# Tuning a minibinder against a gluconate 2-dehydrogenase subunit 3 family protein

The target is a gluconate 2-dehydrogenase subunit 3 family protein from the Bacteroidota/Chlorobiota group.

Target sequence: MIPQFKNLNESEKTALLDAPALIAVLIAGADNNIDEKEINYSEKIAHYRAGNNESMLQDYYLEVDKFIHDAIAQQINTLPKDLIERQNILSEELAKLNEILPKLDKGFATELYKSYLTFATSVAKSSGGLWGYASITPEEERLLGLSMINNPAL

Starting binder: NLVKELKKLIDKFDKDKKAKKPMDYFYSKKNEKVIEKLDKYLFENADSDDDEVYQYLFQLKLSIIDIDDKDKFVKKAKKLIDLAEEELSQ

The predicted pose of the binder on its target:
Amino acid sequence: MIPQFKNLNESEKTALLDAPALIAVLIAGADNNIDEKEINYSEKIAHYRAGNNESMLQDYYLEVDKFIHDAIAQQINTLPKDLIERQNILSEELAKLNEILPKLDKGFATELYKSYLTFATSVAKSSGGLWGYASITPEEERLLGLSMINNPAL
Amino acid sequence: NLVKELKKLIDKFDKDKKAKKPMDYFYSKKNEKVIEKLDKYLFENADSDDDEVYQYLFQLKLSIIDIDDKDKFVKKAKKLIDLAEEELSQ
């Protein structure tokens, strides 16, 4: 149970819990192909965050950890293969969080949003050396900013 | 030895008064070779997540990205790398 979600309906809770899966697919698939190793790495990020007992997001990531594998698999099976269509659909789904994040405690929503940004960066850096900081394309940098999600601290 | 290289790099980061944000320092061109070894190790050995050294190094990499505060990062990073070194020594 995530105490901070007690005032959300089930659709809103599901949208927030699916967000890491959507981000994983968006970032891992930014060069068109989605590698199983990148997906497994994304699931590990959620798993280690669920183990962080110093984080106010621990309960959130404990729930994400239970379902992220299946959530990613469902996205891959249902999304179009065309890169632009896939990115547009994922962006539209993530943008729905803008109606939900303001319903949360502002401090919690801000930390959750920050965790989405660092999650995206961690996924992008999962494959190592060839992906170094200097090789990030402008489109990848734009995606890492998750511009479709409004910063709830503002 | 990757663990020893990372331990030295963490110490250099701690002592470098100009270094502020862990991600900027560790993912810089001058540290590219060490970080590439870490990234490659974690990516290629993903099936070894029962291994304690793997777990500590994975957490170290996540901390580089997740923690903006230098002192908080250094404290956690030194703990993780010392644990990894201890595991290797038995």
């Amino acid at each position: 149970m995530i105490p901070q979600f007690k005032n959300l309906n089930e659709s809103e809770k599901t949208a927030l819990l699916d967000a890491p899966a959507l981000i994983a697919v968006l970032i891992a698939g930014a060069d068109n192909n989605i590698d199983e190793k990148e997906i497994n790495y994304s699931e590990k990020i959620a798993h280690y965050r669920a183990g962080n007992n110093e984080s106010m997001l621990q309960d959130y990531y404990l729930e994400v950890d239970k379902f992220i594998h299946d959530a990613i698999a469902q996205q891959i099976n249902t999304l179009p293969k065309d890169l632009i269509e896939r990115q547009n659909i994922l962006s539209e789904e993530l943008a729905k969080l803008n109606e939900i994040l303001p319903k949360l405690d502002k401090g919690f929503a801000t930390e959750l949003y920050k965790s989405y940004l660092t999650f995206a960066t961690s996924v992008a850096k999962s494959s190592g050396g060839l992906w170094g900081y200097a090789s990030i394309t402008p489109e990848e940098e734009r995606l890492l900013g998750l511009s479709m999600i409004n910063n709830p601290a503002l | 030895n990757l663990v020893k290289e990372l331990k030295k790099l963490i110490d250099k980061f701690d002592k470098d008064k100009k270094a502020k944000k862990p991600m900027d320092y560790f993912y810089s061109k001058k540290n590219e070779k060490v970080i590439e070894k870490l990234d490659k190790y974690l990516f290629e050995n993903a099936d070894s997540d029962d291994d304690e050294v793997y777990q500590y190094l994975f957490q170290l990499k996540l901390s580089i990205i997740d923690i903006d505060d230098k002192d908080k990062f250094v404290k956690k990073a030194k703990k993780l790398i010392d644990l990894a070194e201890e595991e290797l020594s038995q």

All structures and binding outcomes here are computed predictions, not measurements.

## 1. Binder positions 58 and 61

Does mutating phenylalanine 58 to leucine and lysine 61 to aspartate exceed, retain or fall short of the starting design's binding?

Result: It is predicted to fall short. Both sit in helix 4. Phe58 lies against the target's Tyr41, Lys44, Ile45 and Tyr48, while the smaller leucine reaches only Tyr41 and Lys44. Asp61 trades a hydrogen bond to the backbone of target Lys125 for a salt bridge with that residue. Either mutation could be responsible.

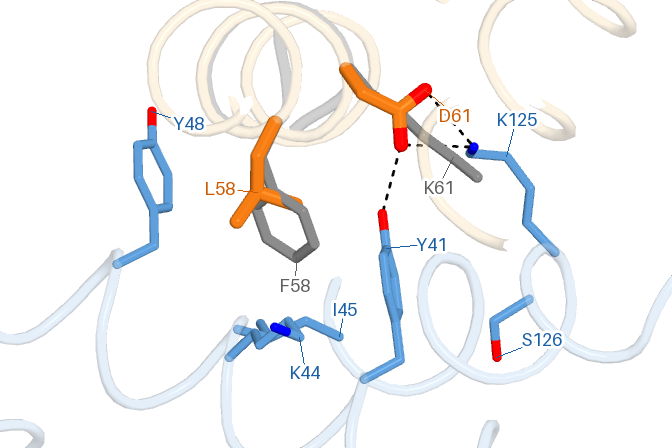
Phenylalanine 58 to leucine and lysine 61 to aspartate near target Tyr41, Lys44, Ile45, Tyr48 and Lys125, with old side chains gray, new ones orange and target residues blue. In every panel, a dashed line is a polar contact in that particular model; the text counts only contacts that most of the models share.

## 2. Binder positions 29 and 62

Does mutating lysine 29 to glutamate and leucine 62 to alanine improve binding?

Result: No, the prediction is roughly neutral. Loop residue 29 only grazes the target either way. Ala62 loses target Ile45 but keeps Tyr48, which gains hydrogen bonds from the binder's Ser63 and Lys76, perhaps compensating.

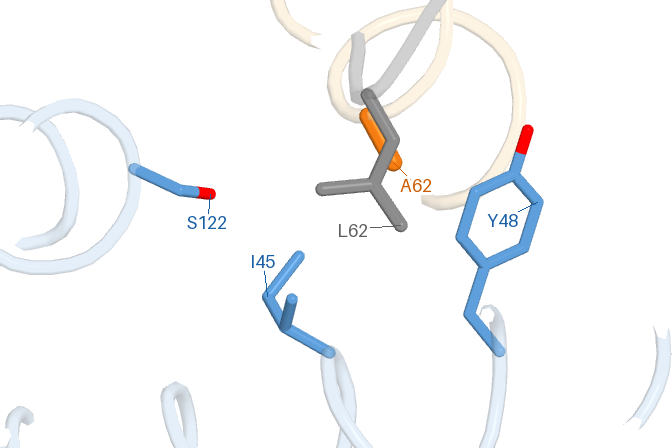
Leucine 62 to alanine beside target Ile45 and Tyr48.

## 3. Binder positions 49, 54 and 61

Does binding go up, down or stay flat with aspartate 49 to glutamate, tyrosine 54 to phenylalanine and lysine 61 to glutamine?

Result: Sharply down, in the prediction. Target Lys44 loses both its salt bridge with loop residue 49 and its hydrogen bond with Tyr54, whose hydroxyl is gone. Gln61 also lets go of the target's Lys125 backbone. These polar losses may add up.

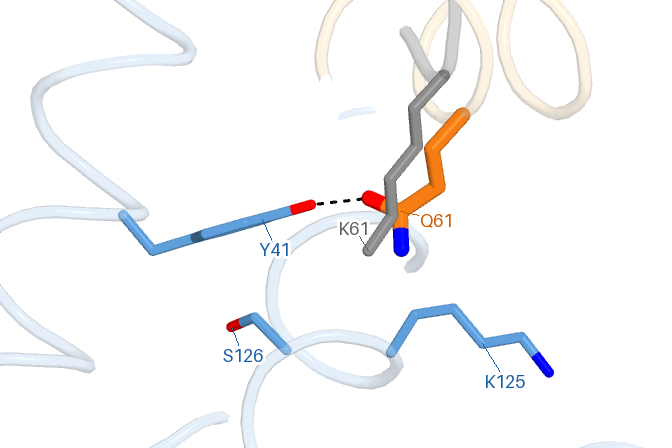
Lysine 61 to glutamine near target Tyr41, Lys125 and Ser126.

## 4. Binder position 66

Is mutating aspartate 66 to histidine worth it?

Result: Probably not; binding is predicted to fall steeply. Asp66, in helix 4, forms a salt bridge with target Arg49, and the mutant has no reliable bound structure. Histidine lacks the negative charge, suggesting that this pairing anchors the binder.

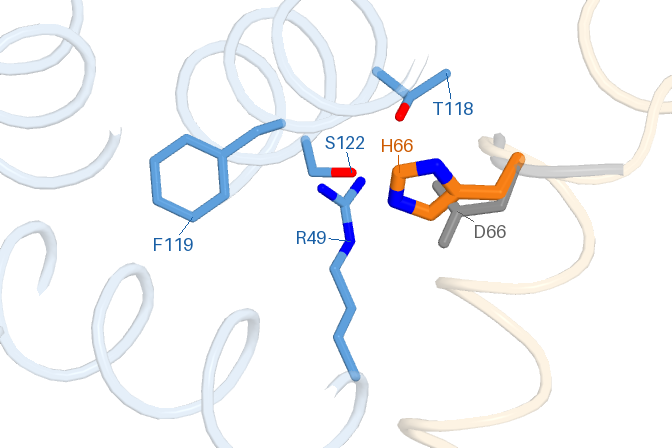
Aspartate 66 to histidine, overlaid on the earlier design's pose near target Arg49 and Thr118.

## 5. Binder positions 28 and 59

Is mutating serine 28 to aspartate and glutamine 59 to glutamate deleterious to binding?

Result: No, it is predicted to be neutral. Loop residue 28 still just brushes target Tyr133. Glu59, in helix 4, matches glutamine's length and rests on target Tyr48 as before, so shape may matter more than charge here.

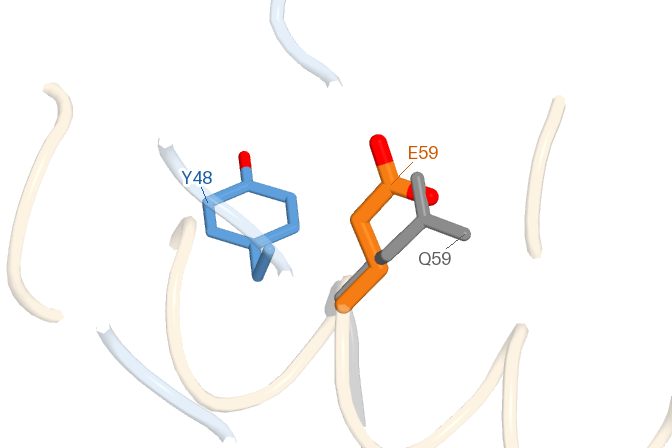
Glutamine 59 to glutamate beside target Tyr48.

## 6. Binder position 27

Does the tyrosine 27 to arginine mutant exceed, retain or fall short of the best design so far?

Result: Its predicted binding falls far short. Tyr27, in helix 2, leans on target Lys125, and with arginine the complex cannot be modelled with confidence. A ring suits lysine's long side chain, whereas another positive charge probably repels it.

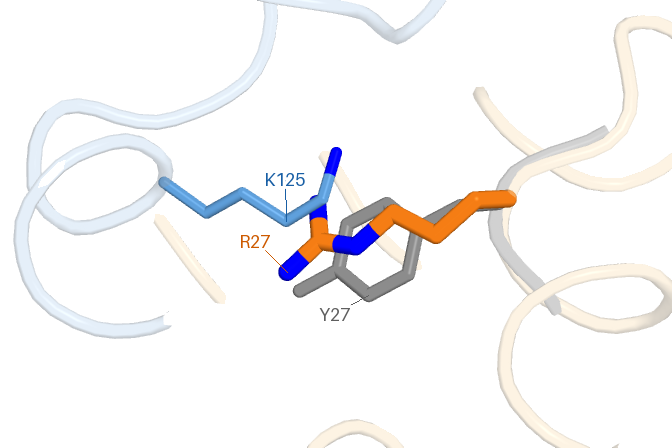
Tyrosine 27 to arginine, overlaid on the earlier design's pose near target Lys125.

## 7. Binder position 27

Does mutating tyrosine 27 to phenylalanine improve binding?

Result: No, predicted binding is about the same. Phe27 keeps the contact with target Lys125 and adds Tyr133, while the binder's Lys61 loses its hydrogen bond to target Tyr41. The ring appears sufficient without its hydroxyl.

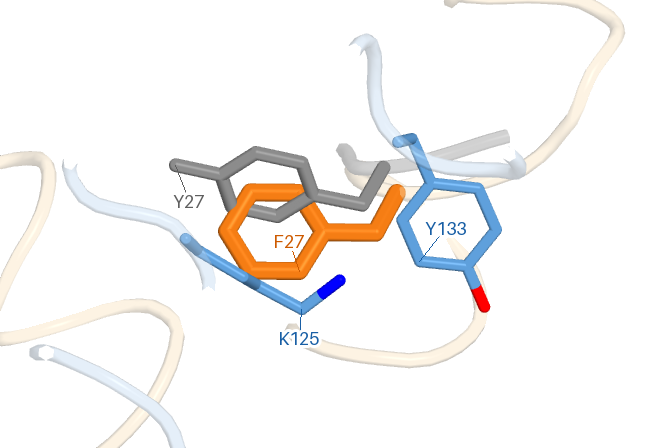
Tyrosine 27 to phenylalanine beside target Lys125 and Tyr133.

## 8. Binder position 59

Up, down or flat: how does glutamine 59 to asparagine affect binding?

Result: Far down, as computed. The mutant has no trustworthy placement on the target. Asparagine is shorter than glutamine or glutamate and less comfortable in a helix, so it may miss target Tyr48 or unsettle helix 4.

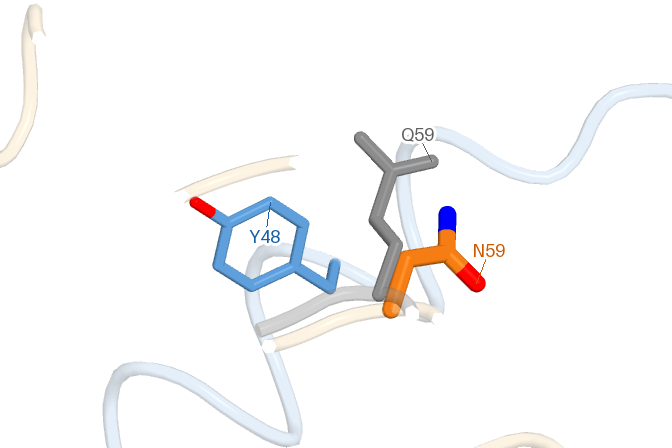
Glutamine 59 to asparagine, overlaid on the earlier design's pose near target Tyr48.

## 9. Binder positions 23 and 36

Is it worth mutating methionine 23 to phenylalanine and glutamate 36 to phenylalanine?

Result: Probably not; weaker binding is predicted. Phe23, in helix 2, settles on target Thr121, which methionine only skims. Phe36, in helix 3, makes a new contact with target Tyr133. These added contacts do not explain the decline.

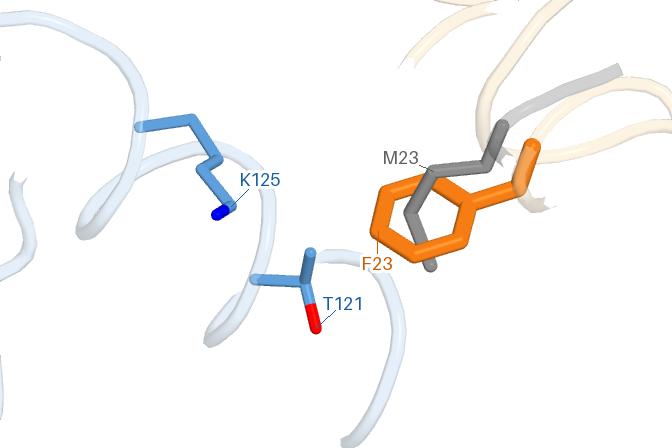
Methionine 23 to phenylalanine near target Thr121 and Lys125.

## 10. Binder positions 27 and 43

Is mutating tyrosine 27 to phenylalanine and phenylalanine 43 to isoleucine deleterious?

Result: No, it is predicted to be advantageous, and both mutations carry forward. Phe27 stays on target Lys125. In helix 3, Phe43 touches target Lys37, Ser126 and Ser127, while Ile43 keeps only Ser127. Since Phe27 alone is neutral, isoleucine probably supplies the gain, alone or in combination, though its reduced contacts do not show why.

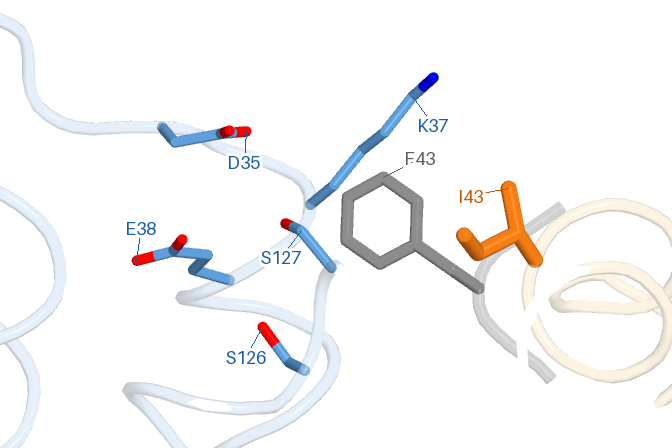
Phenylalanine 43 to isoleucine near target Lys37, Ser126 and Ser127.

## 11. Binder position 43

Does the isoleucine 43 to lysine mutant exceed, retain or fall short of the best design so far?

Result: It falls short in predicted binding. Lys43 loses target Ser127 and finds no lasting partner, and the binder's Asp39 slips off target Gly128. A flexible, charged side chain seems a poor substitute for a compact nonpolar one.

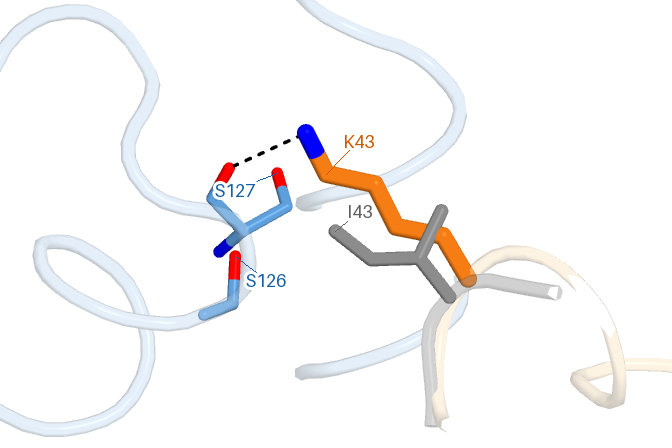
Isoleucine 43 to lysine near target Ser126 and Ser127.

## 12. Binder positions 43 and 46

Does mutating isoleucine 43 to glycine and alanine 46 to lysine improve binding?

Result: No, it makes predicted binding worse. Glycine has no side chain to lay against target Ser127. Lys46, in a loop, keeps the backbone hydrogen bond to target Lys44 but brings a like charge close. Either could contribute.

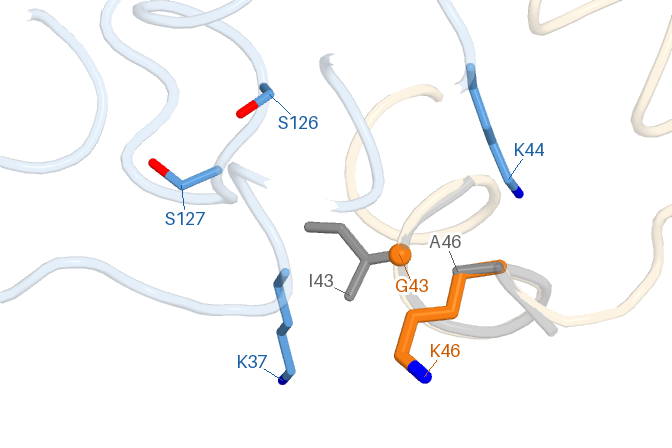
Isoleucine 43 to glycine and alanine 46 to lysine near target Lys37, Lys44 and Ser127.

## 13. Binder position 46

Does alanine 46 to isoleucine send binding up, down or leave it flat?

Result: Up, by prediction, and the mutation is kept. Ile46 preserves the backbone hydrogen bond to target Lys44 and adds side-chain packing against Asn40, Tyr41 and Lys44. It probably fills space that alanine leaves empty. The binder's Tyr54 switches from hydrogen bonding with target Lys44 to resting against it.

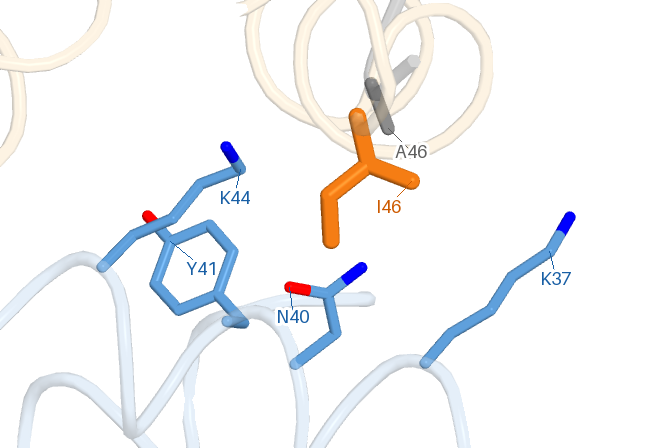
Alanine 46 to isoleucine beside target Asn40, Tyr41 and Lys44.

## 14. Binder positions 39 and 58

Is it worthwhile to mutate aspartate 39 to threonine and phenylalanine 58 to lysine?

Result: Probably not; a large loss of binding is predicted. No dependable complex emerges. Asp39, in helix 3, is peripheral, whereas Phe58 covers the target's Tyr41, Lys44, Ile45 and Tyr48. Burying a positive charge there is the likelier problem, though neither mutation is tested alone.

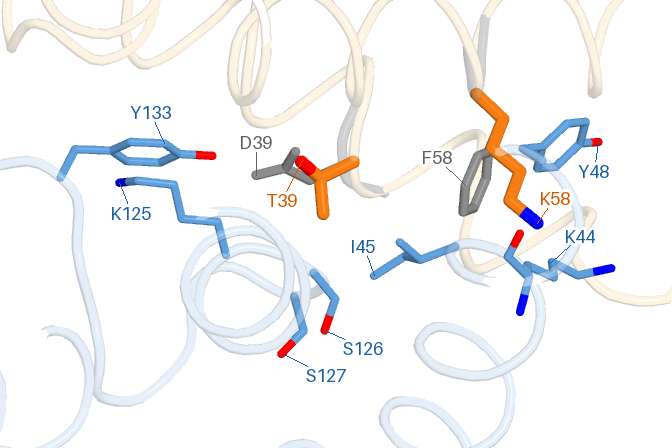
Aspartate 39 to threonine and phenylalanine 58 to lysine, overlaid on the earlier design's pose near target Lys44, Ile45, Tyr48 and Lys125.

## 15. Binder positions 23, 61 and 83

Is mutating methionine 23 to lysine, lysine 61 to serine and leucine 83 to lysine deleterious?

Result: No, it is expected to be neutral. Ser61 gives up the hydrogen bond to the target's Lys125 backbone, but the binder's Asp39 gains a salt bridge with that lysine and Lys23 reaches target Tyr133. These changes may balance. Residue 83, in helix 5, makes no sustained target contact either way.

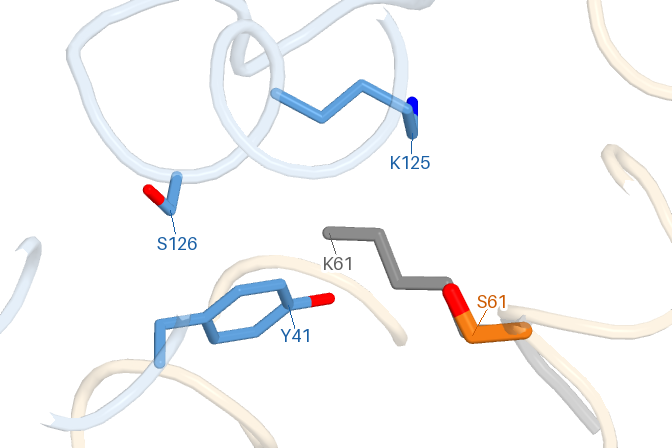
Lysine 61 to serine near target Tyr41, Lys125 and Ser126.

## 16. Binder positions 39, 55 and 58

Does mutating aspartate 39 to serine, glutamine 55 to asparagine and phenylalanine 58 to leucine exceed, retain or fall short of the best design so far?

Result: It exceeds it in predicted binding, and all three mutations carry forward. Ser39 lightly touches target residues Lys125 to Gly128. Asn55, in helix 4, leaves target Tyr48, and Leu58 keeps only Tyr41 and Lys44. Meanwhile, the binder's Ile43 and Leu62 close on target Tyr41, and Lys61 gains a hydrogen bond to the target's Ser126 backbone.

Smaller side chains may let their neighbors settle closer. No single mutation can take the credit, and Leu58 also appears in the first mutant, which fares worse, so context seems to matter.

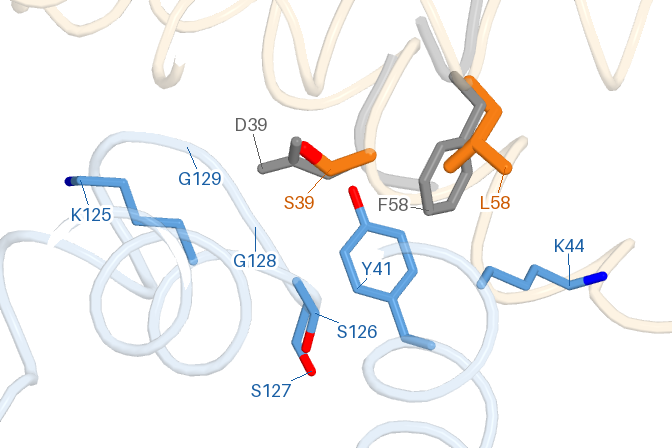
Phenylalanine 58 to leucine and aspartate 39 to serine near target Tyr41, Lys44 and Lys125 to Gly128.

## 17. Binder positions 46, 49 and 65

Does mutating isoleucine 46 to methionine, aspartate 49 to glycine and isoleucine 65 to tryptophan improve binding?

Result: No, predicted binding is far worse. The bound arrangement becomes uncertain. Methionine reshapes the contact with target Asn40, Tyr41 and Lys44, and glycine cannot form the Lys44 salt bridge. In helix 4, tryptophan may be too bulky where Ile65 meets target Thr118, Thr121, Ser122 and Lys125. Their effects cannot be separated.

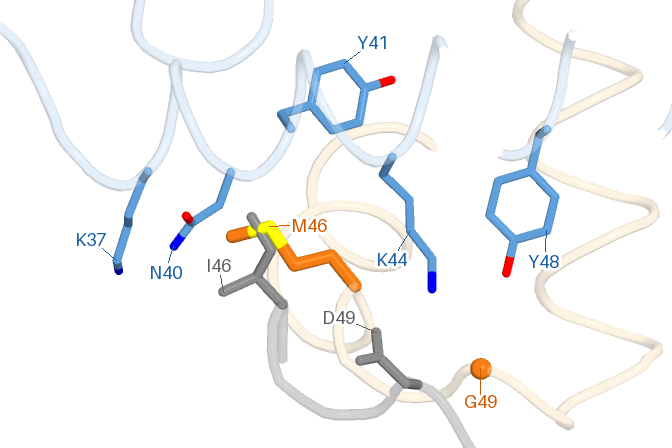
Isoleucine 46 to methionine and aspartate 49 to glycine, overlaid on the earlier design's pose near target Asn40, Tyr41 and Lys44.

## 18. Binder positions 32 and 66

Is binding up, down or flat with glutamate 32 to leucine and aspartate 66 to glutamate?

Result: Down, according to the prediction. Leu32, in helix 3, gains a contact with target Tyr133. Glu66 keeps the salt bridge with target Arg49 and adds Thr118, but the binder's Leu62 loses target Tyr41. The longer acid may nudge helix 4, although Leu32 could equally be the cause.

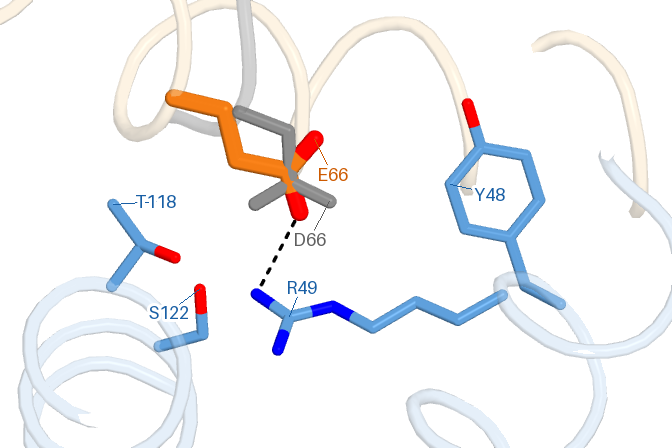
Aspartate 66 to glutamate near target Arg49 and Thr118.

## The final design

The best design overall is mutant 16, which carries Phe27, Ser39, Ile43, Ile46, Asn55 and Leu58. It is predicted to bind far better than the start, with a confidently modelled interface.

Final binder: NLVKELKKLIDKFDKDKKAKKPMDYFFSKKNEKVIEKLSKYLIENIDSDDDEVYNYLLQLKLSIIDIDDKDKFVKKAKKLIDLAEEELSQ

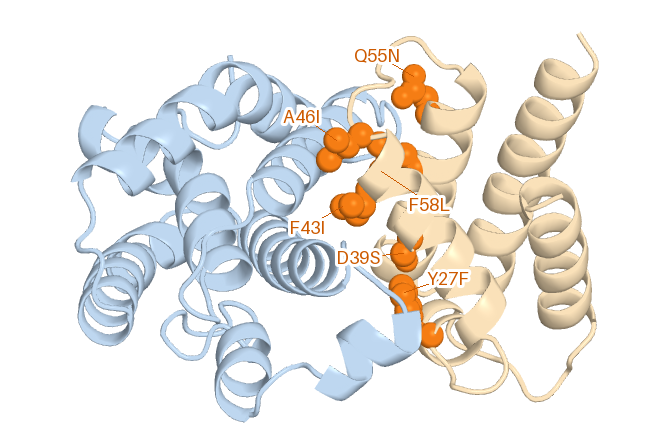
The final complex, with the target pale blue, the binder pale orange and side chains that differ from the start as orange spheres.

## What the predictions favor

The interface rests on the target's helical stretches from Lys37 to Arg49 and Thr118 to Lys125, plus the adjoining loop. The predictions favor nonpolar binder side chains around target Tyr41: isoleucine at 43 and 46, and leucine at 58 and 62 in the final combination, although 62 tolerates alanine in an earlier one. Ile65 covers the second stretch.

Against the target's positive residues, they favor aspartate at binder position 66 for Arg49, aspartate at 49 for Lys44, and an aromatic ring at 27 for Lys125. Position 59 suits glutamine or glutamate against target Tyr48. Lys61 bonds to the target's backbone but appears replaceable in some settings.

The clearest mutations to avoid are arginine at 27, lysine at 43, asparagine at 59 and histidine at 66. Lysine at 58 and tryptophan at 65 are suspect, though seen only alongside other mutations. No mutant that adds contact with target Tyr133 improves predicted binding, so the predictions favor refining the central fit over extending its edge.